Engineer: The target is an esterase/lipase family protein from Pseudomonadota: MTAIPKTRVLFVHGMGRSPLSGWPMLRQLKAAGFEVGCFGYFTSVESFSCIAERLARRIAEIAAQGEYILIGHSLGGVLIRAAVNSLPATVRLPAHVFLLGSPTRASRLAQRFGRNPVFRRLTGDCG

The starting nanobody, numbered sequentially along its chain, is: QVQLVESGGGLVRPGGSLRLSCAASGSPIILYILGWYRQAPGKQRELVARITPFGRTEYADSVKGRFTISRDNAKNAVYLQMNSLKPEDTAVYYCNAEDRLGGTVNYWGQGTQVTVSS

Predicted structure:
Amino acid sequence: MTAIPKTRVLFVHGMGRSPLSGWPMLRQLKAAGFEVGCFGYFTSVESFSCIAERLARRIAEIAAQGEYILIGHSLGGVLIRAAVNSLPATVRLPAHVFLLGSPTRASRLAQRFGRNPVFRRLTGDCG
Amino acid sequence: QVQLVESGGGLVRPGGSLRLSCAASGSPIILYILGWYRQAPGKQRELVARITPFGRTEYADSVKGRFTISRDNAKNAVYLQMNSLKPEDTAVYYCNAEDRLGGTVNYWGQGTQVTVSS
């Protein structure tokens, strides 16, 4: 067990996708020492406002536990923007937010995490 | 990214009402915290009212019960209903859009004058 809590990552998938659509990226982040989670929703049965409110509550729970990062693909990025701007002023804001438009940007995000000095320190990556 | 244009200001007698409108373009307002601020001559700009994307509101103590902020996401507009106006409400009123994603960024309109006088 470490003396320092792991940074949490929450992934919000795009329209027509599932929470597992980010699995290759999330696996790499978990291996790098992050605590990863997914947020799922169904646009066919939930309104945008309802989804974003649920997301805001999930973010508030994560924020209470420490430093966190949000990653959104497509509609998931839009939901993150609305949810973050709905948080009470007392809620810790995310350390980073990554908004992805395509699968190739998800690959570049994993590469960018590998180059981040804070990320390298957290992961022990030799570089 | 978002452009804001206020309207609805004017001269009104004490006890009267005005409704300010703020039309937004360039970006959907559902993405922002919207607000109204005011600045009287010789004073600092101060918060009047704020509304989150999903309707949580915050008001300055001096306007609680008299002013109501609302948003219409479909029309991409935000409003301030001002009732029971007092001379101390005289100021330039500014529409604001706040984005806290990746640091706090604010977008401002040019302002609309409200004058409460007999």

Analyst: All structures and binding effects here are computed predictions, with no experimental test behind them.

Engineer: What does the first step, V105E in CDR3, do?

Analyst: It ranks higher and becomes the current lead. Neither valine nor glutamate keeps a steady contact with the target here, so the contacts don't explain the gain.

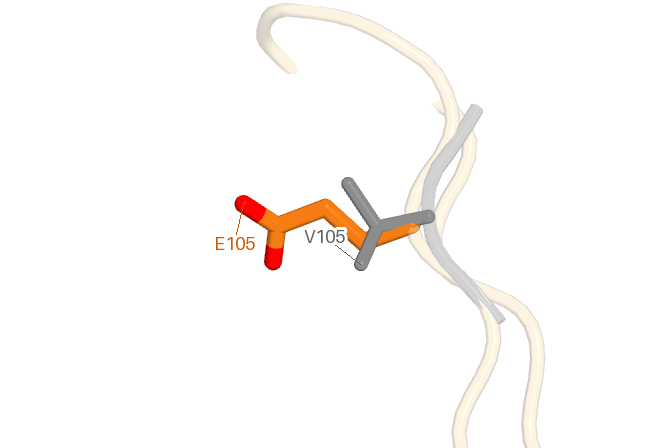
V105E is shown with the old binder laid onto the new pose, old side chain gray and new orange; target residues, otherwise blue, are too distant to draw. In every panel, a dashed line is a polar contact in that particular model; only those that persist from model to model count as bonds in the text.

Engineer: With Glu105 in place, what about P28E, I30D and L31K in CDR1?

Analyst: They bring a large predicted loss. In the current lead, binder Pro28 rests against target Ala106 and Leu109, and binder Ile30 against target Phe48. Binder Leu31 lies along target Arg81, with a backbone hydrogen bond to target Asn85. The variant has no reliable pose. Charging these nonpolar positions may spoil their packing, and lysine may repel Arg81, but no substitution is isolated.

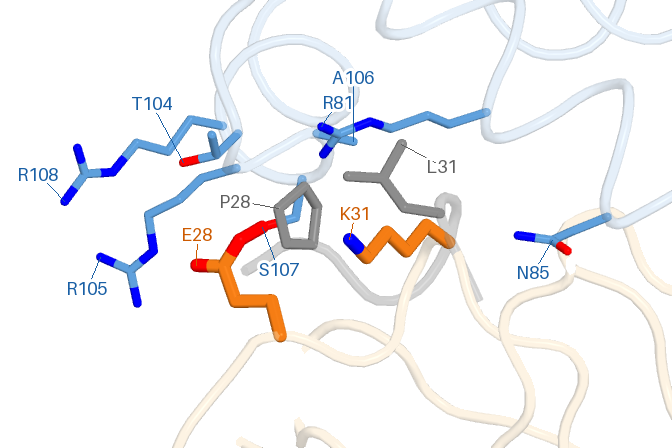
L31K and P28E are shown with target Arg81, Asn85 and Thr104 through Arg108.

Engineer: How do I33L, P53I and F54Y fare?

Analyst: That variant ranks lower. Binder position 33 still touches target Asn85, but position 53 trades target Asn85 and Ser86 for Phe48. Binder Phe54 covers target Ala52, Glu53, Ala82 and Ser86, whereas tyrosine keeps only Glu53. Although binder Thr52 gains contact with Ser86, CDR2 seems to fit these helices less well.

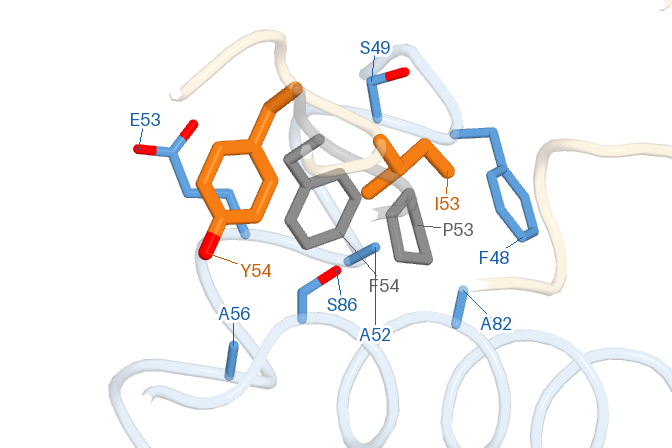
F54Y and P53I appear with target Phe48, Ala52, Glu53, Ala82 and Ser86.

Engineer: And L31F with Y32F?

Analyst: The predicted effect is negative. Binder Phe31 keeps leucine's contacts with target Arg81 and Asn85 and adds Ala82, while binder Phe54 gains target Ala56. Binder position 32 loses its hydroxyl and a faint touch on Arg81. The added packing brings no net benefit, and the contacts leave the loss unexplained.

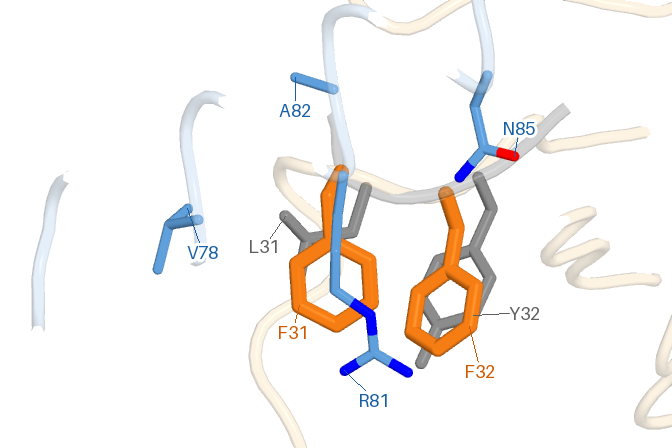
L31F and Y32F are drawn with target Val78, Arg81, Ala82 and Asn85.

Engineer: What happens with G26H and R56L?

Analyst: The pair is inferior by the score. Binder Arg56 in CDR2 hydrogen-bonds to the backbone of target Ser86, which leucine's side chain cannot do. In CDR1, Gly26 only grazes target Ala106, and histidine has no lasting contact. The lost hydrogen bond is the likelier cause.

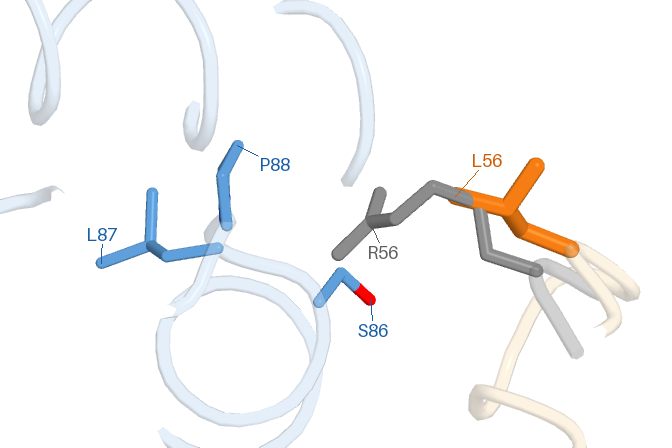
R56L is shown beside target Ser86, Leu87 and Pro88.

Engineer: What about D99I alone, in CDR3?

Analyst: It ranks far lower. Binder Asp99 forms a salt bridge with target Arg81 and a hydrogen bond with target Asn85, neighbours on one face of a helix. Isoleucine's side chain can make neither, and the binder can no longer be placed with confidence. This isolated substitution suggests that the carboxylate is a polar anchor.

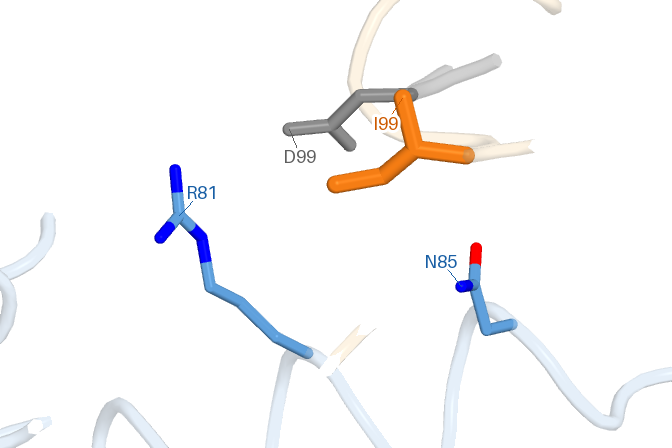
D99I appears with target Arg81 and Asn85.

Engineer: How does the step with T52I, D99P and R100K turn out?

Analyst: The predicted effect is strongly negative, with no dependable pose. Proline removes the binder's Asp99 carboxylate and constrains the loop. Binder Arg100 hydrogen-bonds to the backbone of target Val84 and Leu87, an arrangement that lysine may not reproduce without the broad guanidinium group. Binder Thr52 only brushes target Asn85 and Ser86, so I suspect the CDR3 substitutions, though the effects cannot be separated.

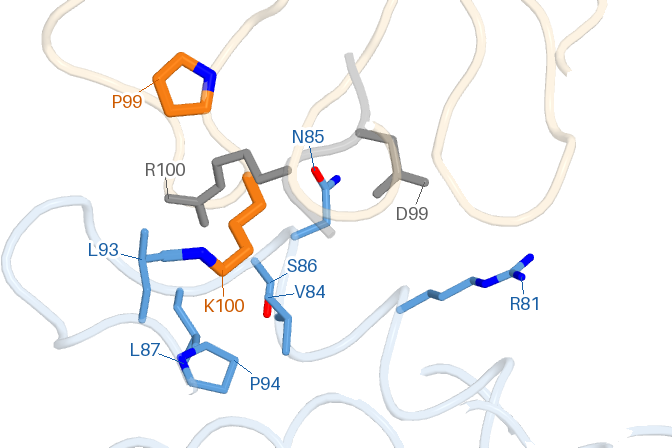
R100K and D99P are drawn with target Arg81, Val84, Asn85, Leu87 and Leu93.

Engineer: What do S27N and I33E do in CDR1?

Analyst: Together they rank far below the current lead. Binder Ser27 scarcely reaches target Ala106, while binder Ile33 sits against target Asn85. Glutamate there might bury a charge without a partner, but the variant's pose is too uncertain to confirm that.

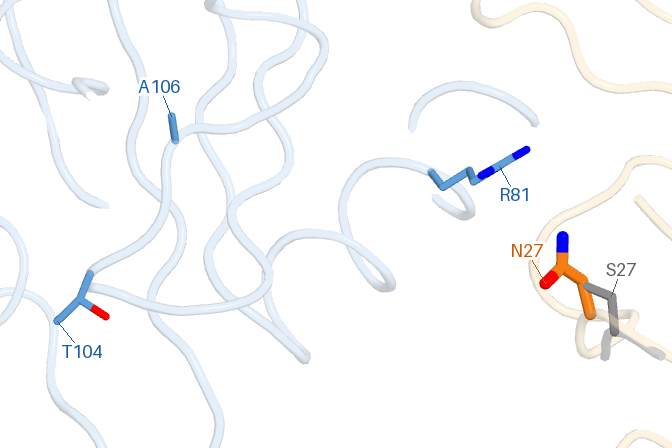
S27N is shown with target Arg81, Thr104 and Ala106.

Engineer: And G26D with L101Y?

Analyst: That is a predicted loss. Binder Leu101 in CDR3 nestles against target Arg81, Val84 and Val97. Tyrosine keeps these and also reaches target Leu99, while binder Asp26 loses glycine's light touch on target Ala106. The patch may prefer a smaller aliphatic group, or the new charge may be unfavorable; the contacts don't settle it.

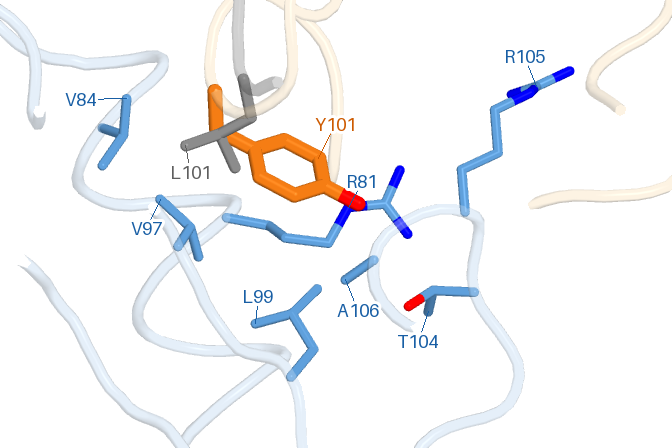
L101Y appears with target Arg81, Val84, Val97 and Leu99.

Engineer: What comes of G26S and R100S?

Analyst: They are far inferior by the score, and no convincing pose emerges. Serine is probably too short to replace the hydrogen bonds from binder Arg100 to the backbone of target Val84 and Leu87, where the helix gives way to a loop. Binder Gly26 has little contact to lose, which points toward R100S without proving it.

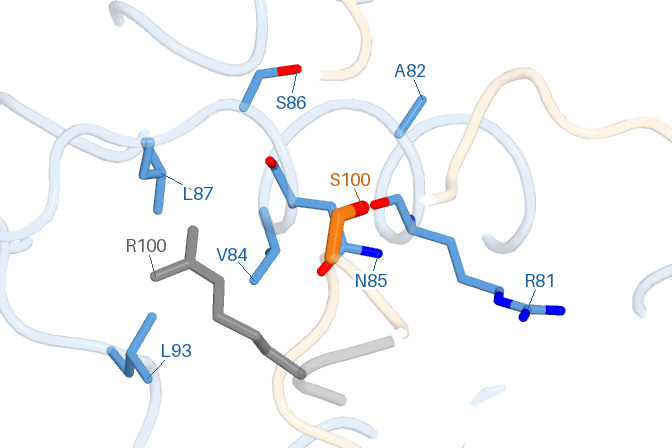
R100S is shown with the variant laid onto the earlier design's pose, near target Val84, Asn85, Leu87 and Leu93.

Engineer: How about G26Q, P53S and R56Y?

Analyst: The ranking is essentially unchanged, so the current lead stays. Binder Ser53 keeps proline's contact with target Ser86 but not Asn85. Binder Tyr56 exchanges arginine's hydrogen bond for packing against target Pro88, and binder Gln26 just skims target Ala110. Meanwhile, binder Thr52 packs against Ser86 and hydrogen-bonds to its backbone, and binder Leu31 gains target Ala82. These gains may offset the losses.

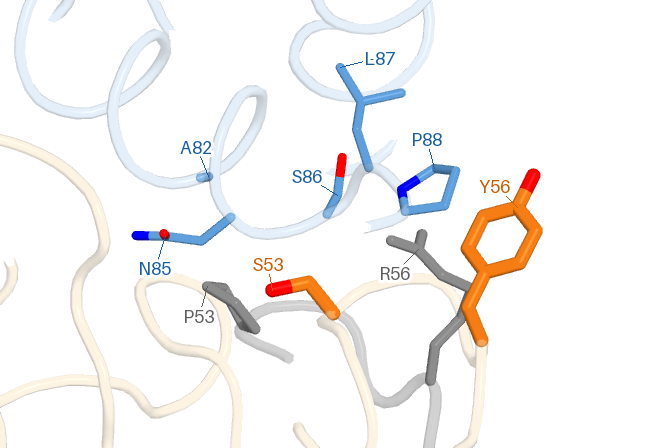
P53S and R56Y are drawn with target Ala82 and Asn85 through Pro88.

Engineer: What is the effect of T52V and F54L in CDR2?

Analyst: It is a large predicted gain, and both carry into the current lead. Binder Val52 sits against target Ser86, which threonine only brushes. Binder Leu54 keeps target Ala52, Glu53 and Ser86, gives up Ala82, and adds a hydrogen bond from its own backbone to Ser86. Valine swaps a hydroxyl for a methyl, and leucine is smaller than phenylalanine, so the loop may settle closer to the helices. The credit belongs to the pair.

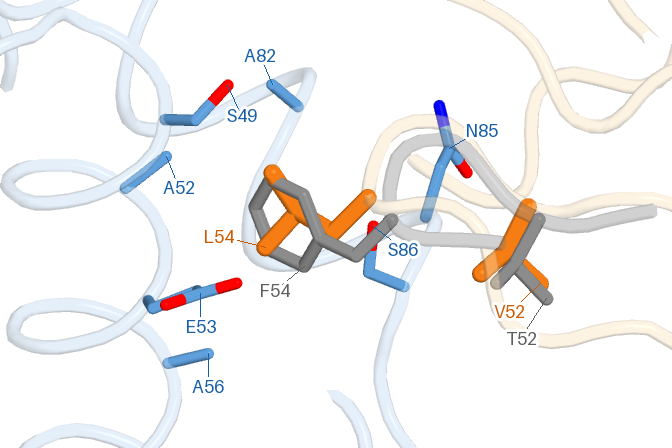
F54L and T52V appear with target Ala52, Glu53, Ala82, Asn85 and Ser86.

Engineer: From there, what do P28Y, P53H and L54W do?

Analyst: The variant ranks far lower and lacks a trustworthy pose. In the current lead, binder Pro53 fits against target Ala82, Asn85 and Ser86, with binder Leu54 alongside. Larger aromatic rings could crowd that fit and disrupt the backbone hydrogen bond to Ser86. Binder Pro28 now has no stable contact, though replacing it could reshape CDR1.

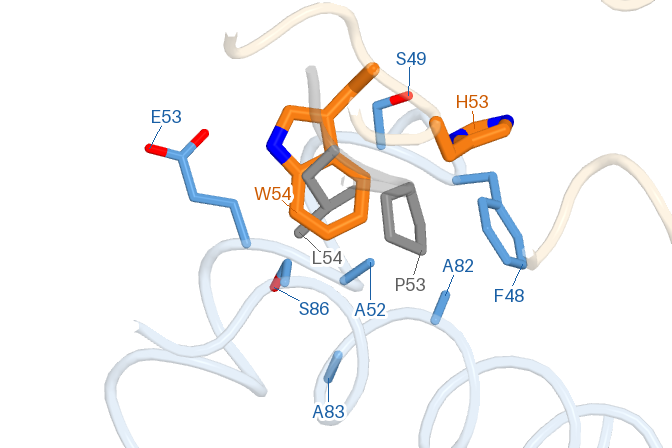
L54W and P53H are shown with target Phe48, Ala52, Glu53, Ala82 and Ser86.

Engineer: And I30R, Y32K and L101V?

Analyst: This set is superior by the score and joins the current lead. Binder Val101 retains leucine's contacts with target Arg81, Val84 and Val97. Binder Arg30 loses isoleucine's contact with target Phe48, binder Lys32 only grazes target Asn85, and binder Leu31 gains target Ala82. The smaller valine might permit a closer fit, but the contacts don't clearly explain the gain. Contact with Phe48 appears dispensable.

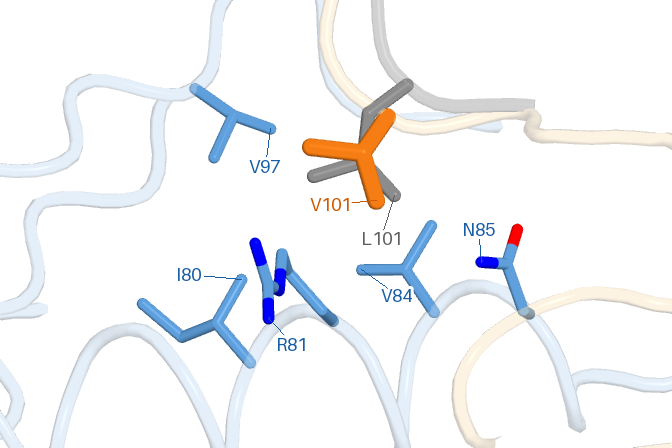
L101V is drawn with target Ile80, Arg81, Val84, Asn85 and Val97.

Engineer: What about P28S with N106Q?

Analyst: The predicted effect is about neutral, and neither is kept. These binder positions, in CDR1 and CDR3, have no persistent target contact before or after, which fits the result.

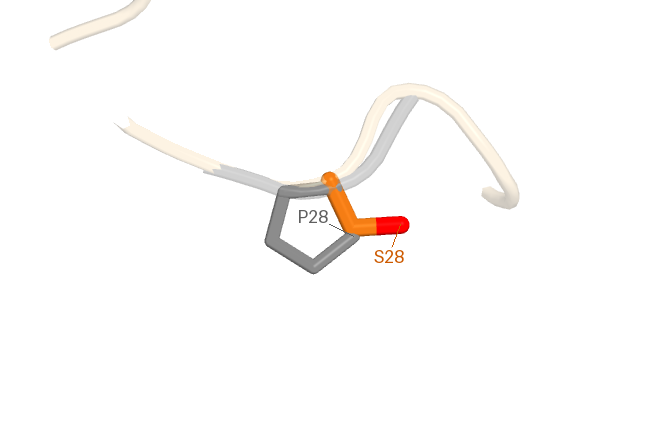
P28S is shown with the old binder laid onto the new pose and no target residue close enough to draw.

Engineer: How do P53S and D99H fare?

Analyst: They give a large predicted loss. Binder Ser53 gains hydrogen bonds to the backbone of target Ala82 and Asn85, as does binder Arg100 to that of target Leu87. However, binder Asp99's hydrogen bond to Asn85 disappears, with histidine hardly touching target Arg81 or Asn85, and binder Leu54 loses its backbone bond to target Ser86. P53S is tolerated in an earlier combination, so D99H is the stronger suspect.

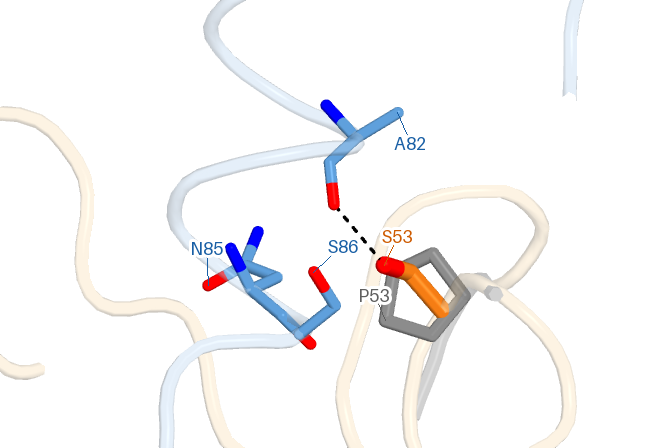
P53S appears with target Ala82, Asn85 and Ser86.

Engineer: Which design is best overall?

Analyst: The one carrying I30R, Y32K, T52V, F54L, L101V and V105E. It ranks far higher than the start, and its interface is predicted with confidence: QVQLVESGGGLVRPGGSLRLSCAASGSPIRLKILGWYRQAPGKQRELVARIVPLGRTEYADSVKGRFTISRDNAKNAVYLQMNSLKPEDTAVYYCNAEDRVGGTENYWGQGTQVTVSS

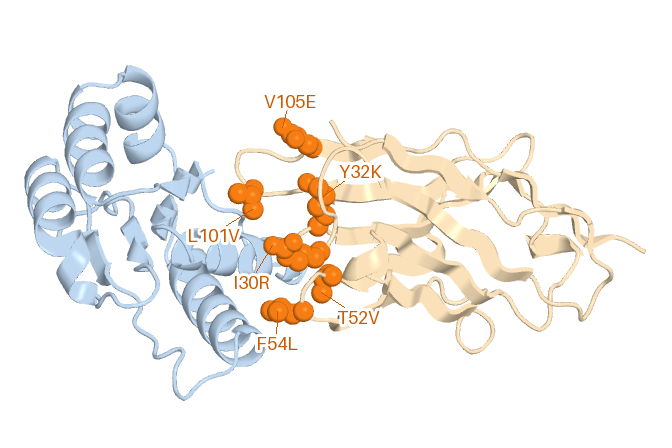
The whole final complex shows the target in pale blue and the binder in pale orange, with side chains that differ from the start as orange spheres.

Engineer: What does this target want from a binder?

Analyst: The predictions favor gathering all three CDRs around the target helix that carries Arg81, Asn85 and Ser86. In the binder's CDR3, they favor Asp99 for its hydrogen bond to Asn85, and Arg100, whose backbone bonds to Asn85 while it packs against target Leu93. Every variant replacing either ranks far lower, although only Asp99 is changed alone. Binder position 101 suits a modest aliphatic side chain against target Val84 and Val97.

In CDR2, they favor compact nonpolar residues, Val52, Pro53 and Leu54, around target Ser86. Binder Arg56 reaches the target backbone nearby, with tyrosine tolerated in one combination. In CDR1, Leu31 and Ile33 supply the packing, while positions 30 and 32 can accept positive charges.

The combined substitutions argue against charges at binder positions 31 and 33, and against extra bulk at 31, 53, 54 and 101. Added contacts alone do not ensure stronger predicted binding, especially when the existing hydrogen bonds to target Asn85 and Ser86 are lost.